The target is a bacterial anti-sigma factor antagonist.

Target sequence: MEILKTEEHGVIILSPDGRLDSNSAPILEQEIGLIDSDDKGHHLLLDFSRVEYISSAGLRVVLKTVKERQTASKAFAVSNMQDHVREVFEISGFDSYVTIHHDTLKAIESFKV

Starting nanobody, numbered sequentially along the chain: QVQLVESGGGLVQAGDSLRLSCAASGRTDSFLYMGWFRQAPGKERERVASINLNGGIADYADSVKGRFTISRDNAKRTLYLQMNTLKPEDTAVYYCAALDSLFEIYWGQGTQVTVSS

Predicted complex (target, then binder):
Amino acid sequence: MEILKTEEHGVIILSPDGRLDSNSAPILEQEIGLIDSDDKGHHLLLDFSRVEYISSAGLRVVLKTVKERQTASKAFAVSNMQDHVREVFEISGFDSYVTIHHDTLKAIESFKV
Amino acid sequence: QVQLVESGGGLVQAGDSLRLSCAASGRTDSFLYMGWFRQAPGKERERVASINLNGGIADYADSVKGRFTISRDNAKRTLYLQMNTLKPEDTAVYYCAALDSLFEIYWGQGTQVTVSS
Repeated sequence: MEILKTEEHGVIILSPDGRLDSNSAPILEQEIGLIDSDDKGHHLLLDFSRVEYISSAGLRVVLKTVKERQTASKAFAVSNMQDHVREVFEISGFDSYVTIHHDTLKAIESFKV
Repeated sequence: QVQLVESGGGLVQAGDSLRLSCAASGRTDSFLYMGWFRQAPGKERERVASINLNGGIADYADSVKGRFTISRDNAKRTLYLQMNTLKPEDTAVYYCAALDSLFEIYWGQGTQVTVSS
């Protein structure tokens, strides 16, 4: 799994490509951990536009990130979910715990408020 | 094969109650979550309620919280949605959905609920 990292307006954007499963979820978790240890106060956005599948392992990384960033008063959101991934979040009820945006530009603008 | 079949929809007056049922058949032992969704004409499908089948923790959309109750009868493999104090805004096709341990998603055919003023 490749993860593109960019930064815009105080928001770090991680863009994973492919399947977020038990083999790849640790890679995303490690990247988030590096951002959190740097402690520059950046907001974090996961751009899921290229994530085609999510397993229970991937879902746990997202939920862990929500809890840890909420505890640290750091903003976190997910954007551009493909239909299958979005439906997983909705059926599991986790869309109530994760801020989800339809597109990345709206997500970045939401952090400025 | 997994099948989800909704029933209990119909035409009712504002303020009435309805109970939707979703009968699950086939290989259902691996289900982790089930839920109810709805889609009104010209609108995107939205989650109404979901339930974790291991512990029974439910989650609700804000628009239905306090009025709707999701529940499951494990013996009958049936999911319910009790809809109280119905409003015209609740008019939609209601879908049952399930998520299994392989994170495969299953959908029912939908049942129409129409609430007149």

All structures and binding outcomes here were computed and should not be read as experimental findings.

## Variant 1: D59I

Binder Asp59, in CDR2, hydrogen-bonded to target Ser96 but sat near the like-charged Asp95. Against the target, D59I made for a better predicted binder and became the template. Ile59 only grazed target Gly93 and Ser96, and binder Arg47 lost its packing against Glu90 and Gly93. Relief of charge repulsion probably outweighed the lost contacts.

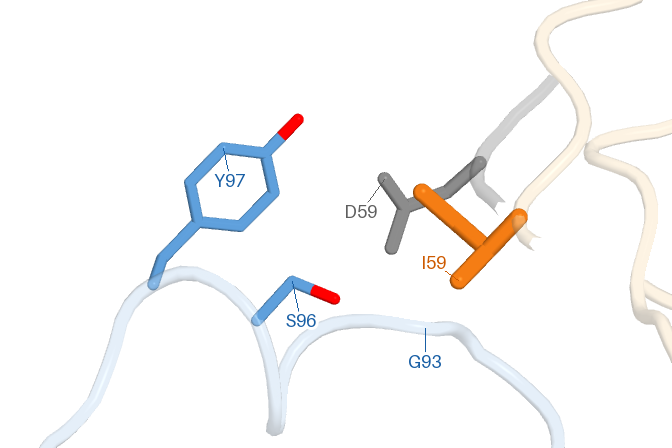
D59I near target Gly93, Ser96 and Tyr97, with the old side chain gray, the new one orange and target residues blue. In every panel, a dashed line is a polar contact in that particular model; the description keeps to bonds found in a majority of the models.

## Variant 2: I59L and L102F

Binder Ile59 lightly touched target Gly93 and Ser96, while Leu102 in CDR3 hydrogen-bonded through its backbone to target Tyr53. Here I59L with L102F kept predicted binding about steady, and the template stood. Leu59 settled against Gly93, and Phe102 retained the bond, which needs no particular side chain.

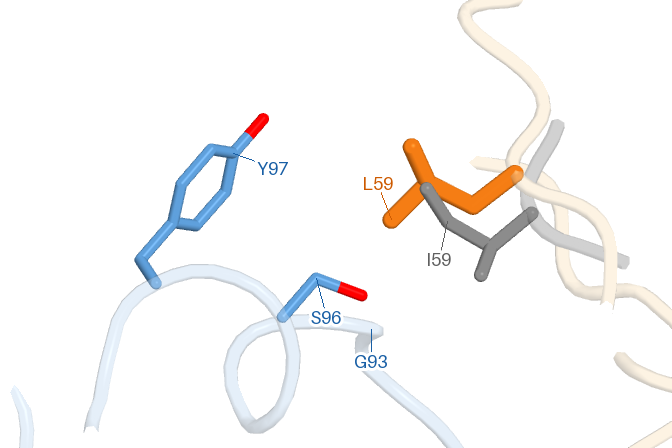
I59L near target Gly93, Ser96 and Tyr97.

## Variant 3: Y33W and S50Q

Binder Tyr33, in CDR1, rested against target Ile91, Ser92 and Phe94, and Ser50 in CDR2 skimmed target residues Glu90 to Gly93. The Y33W/S50Q variant looked like a far worse binder than the template in the predictions. It could not be placed reliably on the target. Enlarging both residues beside Ile91 may have crowded the interface.

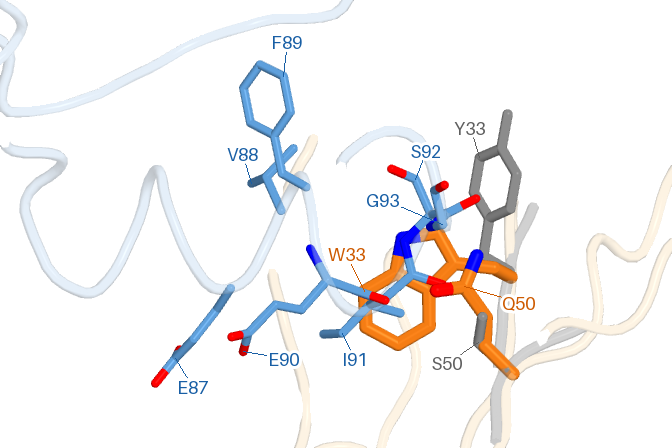
Y33W and S50Q laid onto the template's pose, beside target Glu87 to Gly93.

## Variant 4: Y33W and I59F

Y33W again replaced the binder ring lying against target Ile91, Ser92 and Phe94, now alongside I59F at the light contact with Gly93 and Ser96. Predicted binding deteriorated versus the template. Phe59 reached target Ser92, Gly93, Ser96 and Tyr97, but Trp33 missed Phe94 and binder Ala97 left Ile91. The larger rings may have shifted the fit, though neither could be blamed individually.

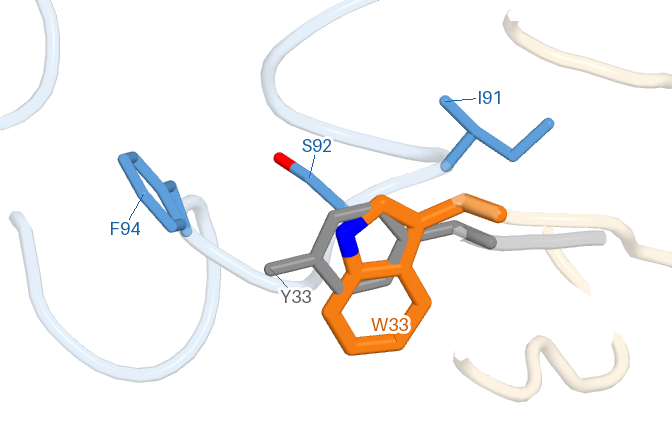
Y33W near target Ile91, Ser92 and Phe94.

## Variant 5: Y33F and L99W

Binder Tyr33 shared target Ile91 with CDR3 Leu99, which also contacted Val88. Carrying Y33F and L99W, the binder was severely impaired in predicted binding relative to the template. No dependable binding arrangement emerged. Phenylalanine removes only a hydroxyl, so the bulky tryptophan seemed the likelier cause.

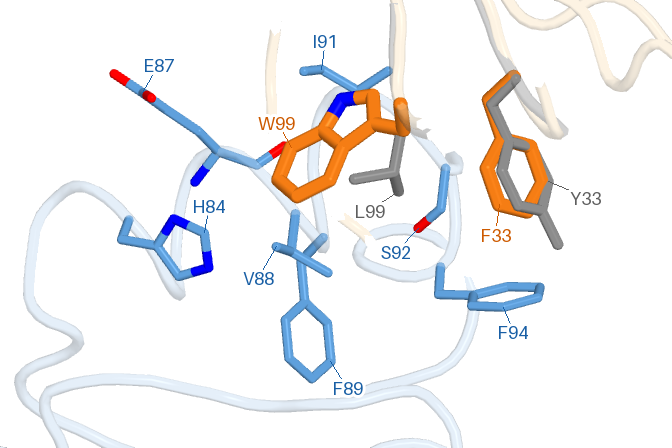
Y33F and L99W laid onto the template's pose, near target residues including Val88, Ile91 and Phe94.

## Variant 6: L99M and I105V

Next came two CDR3 replacements: L99M, where leucine met target Val88 and Ile91, and I105V, where isoleucine lay along target His84, Glu87 and Ile91. Together they hurt predicted binding. Met99 kept both partners, but Val105 made only glancing contacts and no longer reached Ile91, nor did binder Ala97. The shorter valine plausibly left this helical surface underfilled.

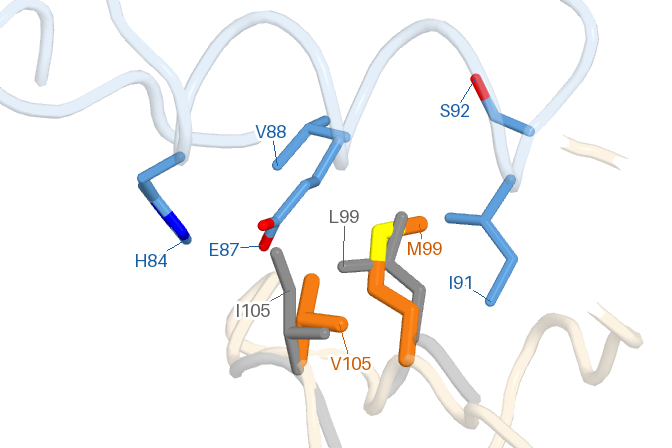
L99M and I105V near target His84, Glu87, Val88, Ile91 and Ser92.

## Variant 7: Y33I and I105A

Binder Tyr33 and Ile105 both touched target Ile91, the first also reaching Ser92 and Phe94, the second His84 and Glu87. Y33I with I105A made for a much worse predicted binder. Ile33 lost Phe94, and Ala105 merely brushed Glu87 and Ile91. A new salt bridge from binder Arg45 to target Glu90 apparently could not offset the reduced nonpolar coverage.

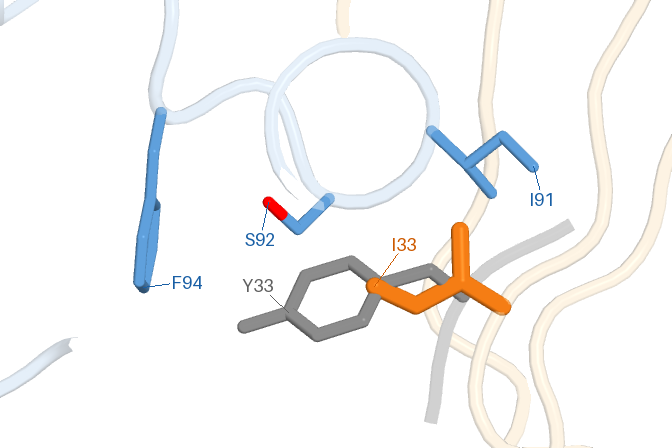
Y33I near target Ile91, Ser92 and Phe94.

## Variant 8: S50K

Binder Ser50 had only faint contact with target Glu90 through Gly93. Here S50K lowered predicted binding. Lys50 leaned on Ser92 and Gly93 and hydrogen-bonded to the Ser92 backbone, so added contacts did not guarantee a gain. Confining a long, charged side chain without a salt bridge may have cost more than it returned.

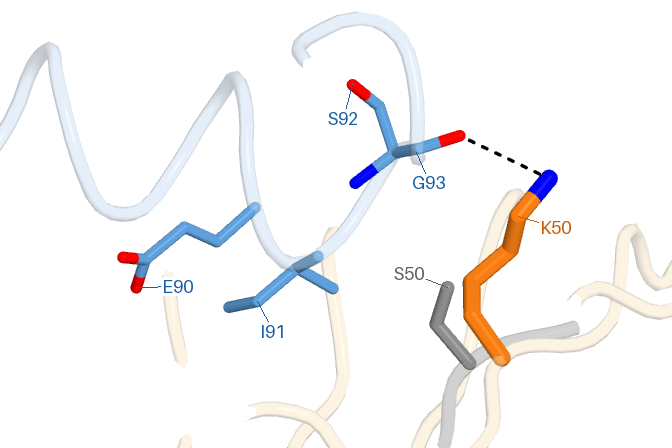
S50K near target Glu90, Ile91, Ser92 and Gly93.

## Variant 9: A97M and F103N

In the binder's CDR3, Ala97 touched target Ile91, and Phe103 nestled among Ser55, Ser56, Leu59 and Val88. The A97M/F103N variant looked like a far weaker predicted binder than the template. Asn103 contacted target Tyr53 and Ser55 and hydrogen-bonded to the Ile54 backbone, but abandoned Leu59 and Val88. Met97 reached Glu87 and Ile91, while binder Ile105 lost Ile91. Emptying the phenylalanine's hydrophobic site was a likely cost, though methionine may also have interfered.

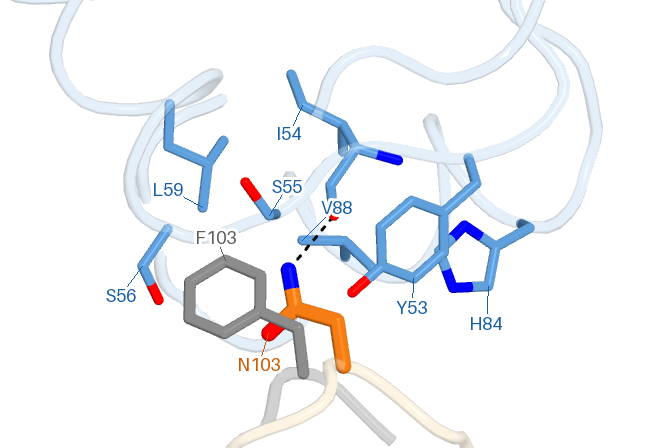
F103N near target Tyr53 to Ser56, Leu59, His84 and Val88.

## Variant 10: I59V

I59V shortened the binder side chain that grazed target Gly93 and Ser96. Predicted binding held about steady, and the template was retained. Val59 made the same light contacts, consistent with this position benefiting more from losing its negative charge than from an exact shape.

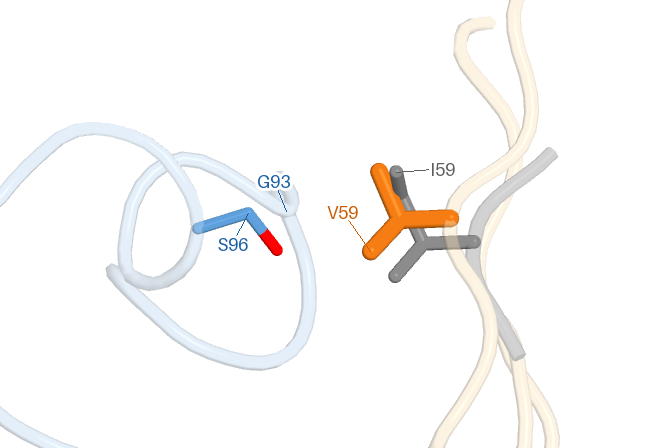
I59V near target Gly93 and Ser96.

## Variant 11: Y33V and A97R

Binder Tyr33 covered target Ile91, Ser92 and Phe94, with little Ala97 also against Ile91. Carrying Y33V and A97R, the binder was greatly impaired in predicted binding. Its position on the target became uncertain. Losing the ring, forcing a large charged residue beside Ile91, or both could have been responsible.

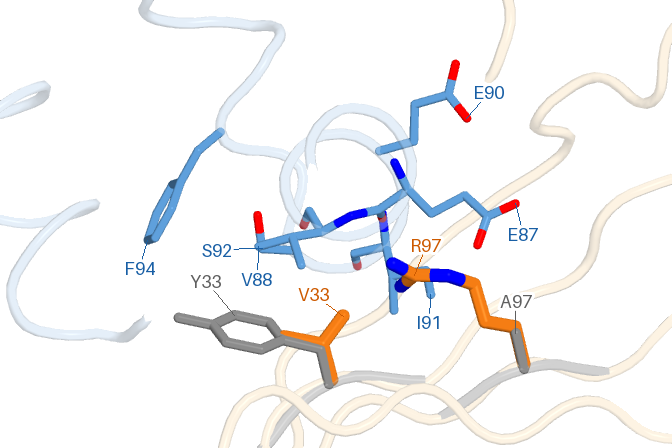
Y33V and A97R laid onto the template's pose, near target residues including Ile91, Ser92 and Phe94.

## Variant 12: L102M

Attention returned to binder Leu102 and its backbone hydrogen bond to target Tyr53. L102M did not appreciably change predicted binding and was not adopted. Met102 preserved the bond, suggesting again that the side chain contributed little.

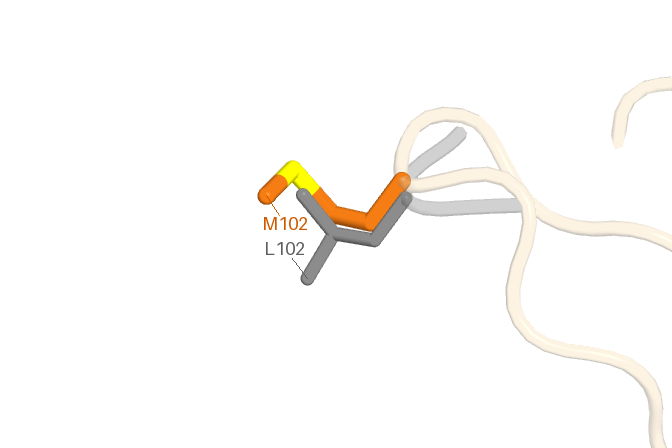
L102M, with no target residue close enough to be drawn.

## Variant 13: Y33F and L102A

Binder Tyr33 contacted target Ile91, Ser92 and Phe94, and Leu102 held Tyr53 through its backbone. Y33F with L102A made for an essentially unchanged predicted binder, leaving the template in place. All those contacts survived. The tyrosine hydroxyl thus seemed dispensable, which strengthened the case against L99W in variant 5.

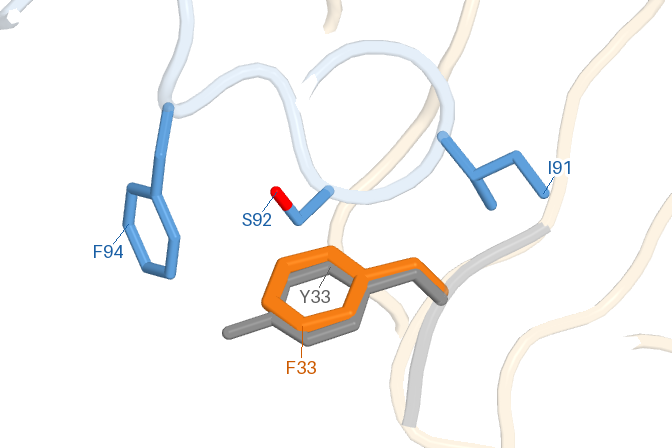
Y33F near target Ile91, Ser92 and Phe94.

## Variant 14: Y33E

Y33E put an acid in place of the binder ring that met target Ile91, Ser92 and Phe94. Here the replacement sharply lowered predicted binding. Glu33 kept Ile91 and Ser92 but lost Phe94, and binder Leu99 came away from target Val88. A carboxylate was probably ill suited to this largely nonpolar patch.

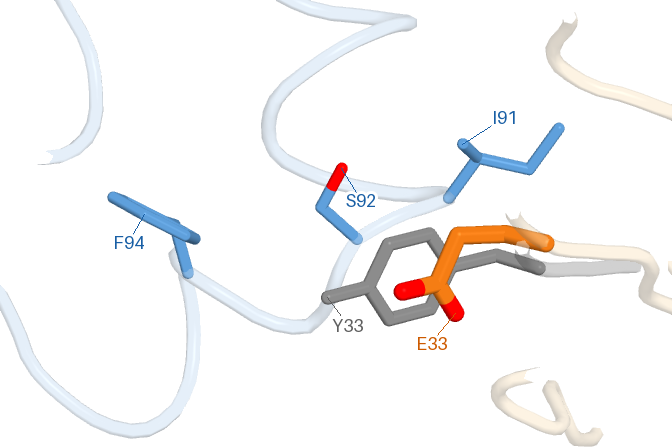
Y33E near target Ile91, Ser92 and Phe94.

## Variant 15: G55L and I105L

Binder Gly55, in CDR2, had no lasting target contact, whereas Ile105 lay against His84, Glu87 and Ile91. The G55L/I105L variant looked like a better predicted binder and became the template. Leu55 still had no steady partner, and Leu105 kept the same ones. In the binder framework, Phe37 gained target Glu87, and Glu44 formed a salt bridge with Arg86 while nearing the like-charged Asp83. Binder Ala97 lost Ile91. A subtle reseating may have helped, but neither replacement was tested alone.

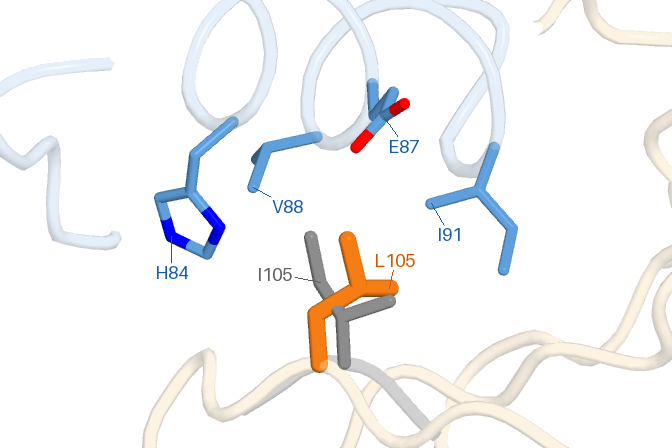
I105L near target His84, Glu87, Val88 and Ile91.

## Variant 16: Y33K

In the new template, binder Tyr33 rested on target Ile91 and Ser92. With Y33K, predicted binding deteriorated steeply. Lys33 retained only Ile91, and binder Leu99 again lost target Val88. Since either charge fared poorly, the loss of a broad aromatic surface seemed a better explanation than the sign of the charge.

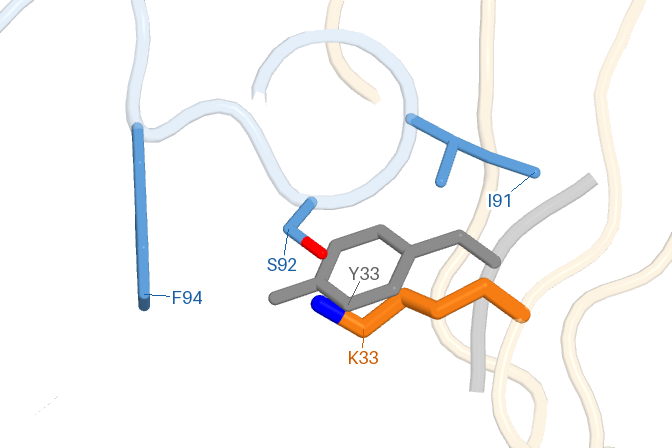
Y33K near target Ile91, Ser92 and Phe94.

## Variant 17: M34V and E104I

Binder Met34, in CDR1, just brushed target Ile91, and Glu104 in CDR3 had no steady partner. Carrying M34V and E104I, the binder was improved in predicted binding and became the template. Val34 and Ile104 stayed similarly aloof, so their own contacts did not explain the gain. Elsewhere, binder Arg47 added a backbone hydrogen bond to target Glu90, and Phe103 gained Tyr53, perhaps through an adjustment of the loops.

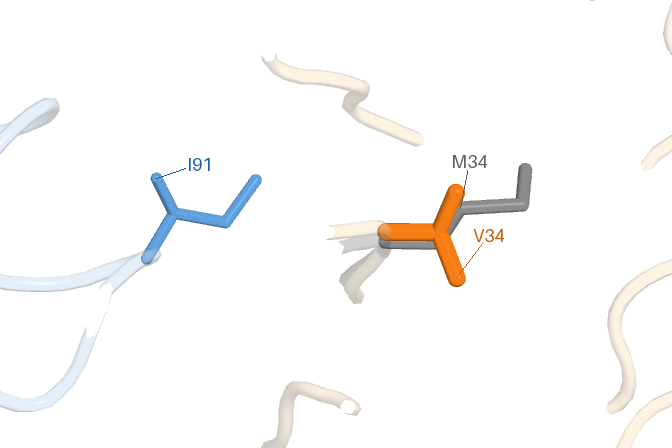
M34V near target Ile91.

## Variant 18: Y33R and L102N

The next pair was Y33R, at the binder's contact with target Ile91 and Ser92, and L102N, at its backbone bond to Tyr53. It hurt predicted binding. Asn102 kept that bond, and Arg33 kept both partners while hydrogen-bonding to the Ile91 backbone. Binder Leu99 lost target Val88, although Leu105 gained it. Given the earlier tolerance at position 102, replacing the ring was the likelier cause.

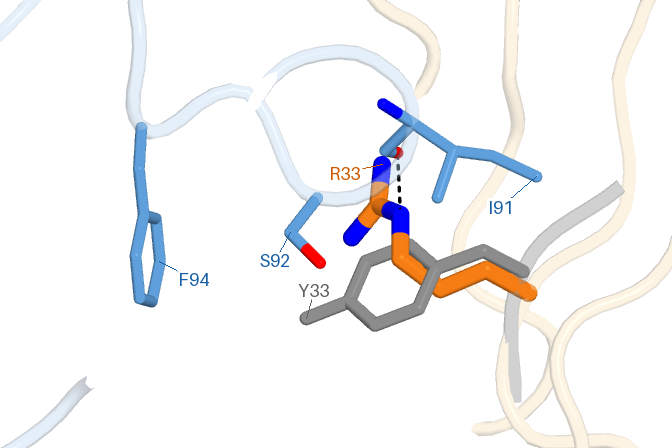
Y33R near target Ile91, Ser92 and Phe94.

## Variant 19: S50V and I59Y

Binder Ser50 now sat against target Ile91 and hydrogen-bonded to its backbone, while Ile59 grazed Glu90 and Gly93. S50V with I59Y made for a far worse predicted binder. Val50 still touched Ile91 but lacked the hydroxyl for that bond, and Tyr59 found no stable contact. Binder Phe37 lost target Glu87, and the Glu44 salt bridge to Arg86 vanished, suggesting a wider shift to which either replacement could have contributed.

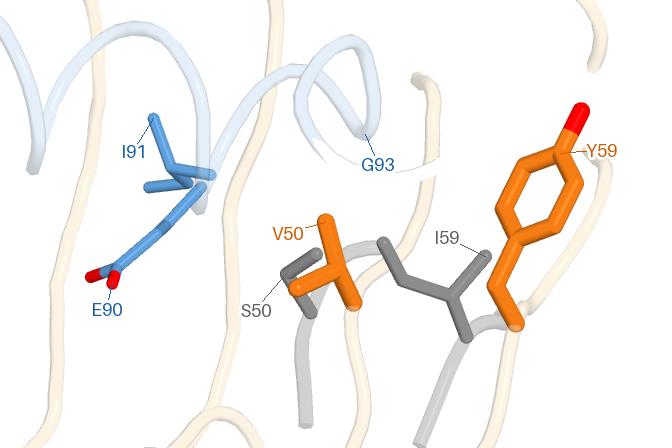
S50V and I59Y near target Glu90, Ile91 and Gly93.

## The resulting design

Variant 17 was the best overall, carrying M34V, G55L, D59I, E104I and I105L. It was predicted to bind far better than the starting nanobody, with a confidently modelled interface.

Final sequence: QVQLVESGGGLVQAGDSLRLSCAASGRTDSFLYVGWFRQAPGKERERVASINLNLGIAIYADSVKGRFTISRDNAKRTLYLQMNTLKPEDTAVYYCAALDSLFILYWGQGTQVTVSS

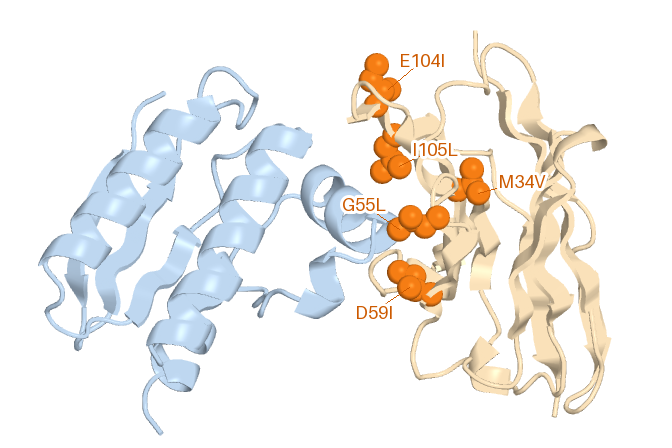
The final complex, with the target pale blue, the binder pale orange and side chains that differ from the start as orange spheres.

The predictions favored close nonpolar coverage of target Ile91 and Val88. That meant a tyrosine or phenylalanine at binder position 33, leucine at 99 and 105, and Phe103 reaching toward target Leu59. Small residues were preferred at 50 and 97, with Ser50 able to bond to the Ile91 backbone. Around this core, the binder framework supplied Phe37 and Trp107 for packing, and salt bridges from Glu44 to target Arg86, Arg45 to Glu87 and Arg47 to Asp95.

Binder position 59 did best with an uncharged aliphatic side chain, while 102 worked through its backbone and tolerated several replacements. The predictions disfavored charge at 33, lysine at 50 and aspartate at 59. With less certainty, because the replacements came in pairs, they also argued against extra bulk at 33, 97 or 99, aromatic rings at 59, and smaller side chains at 103 or 105.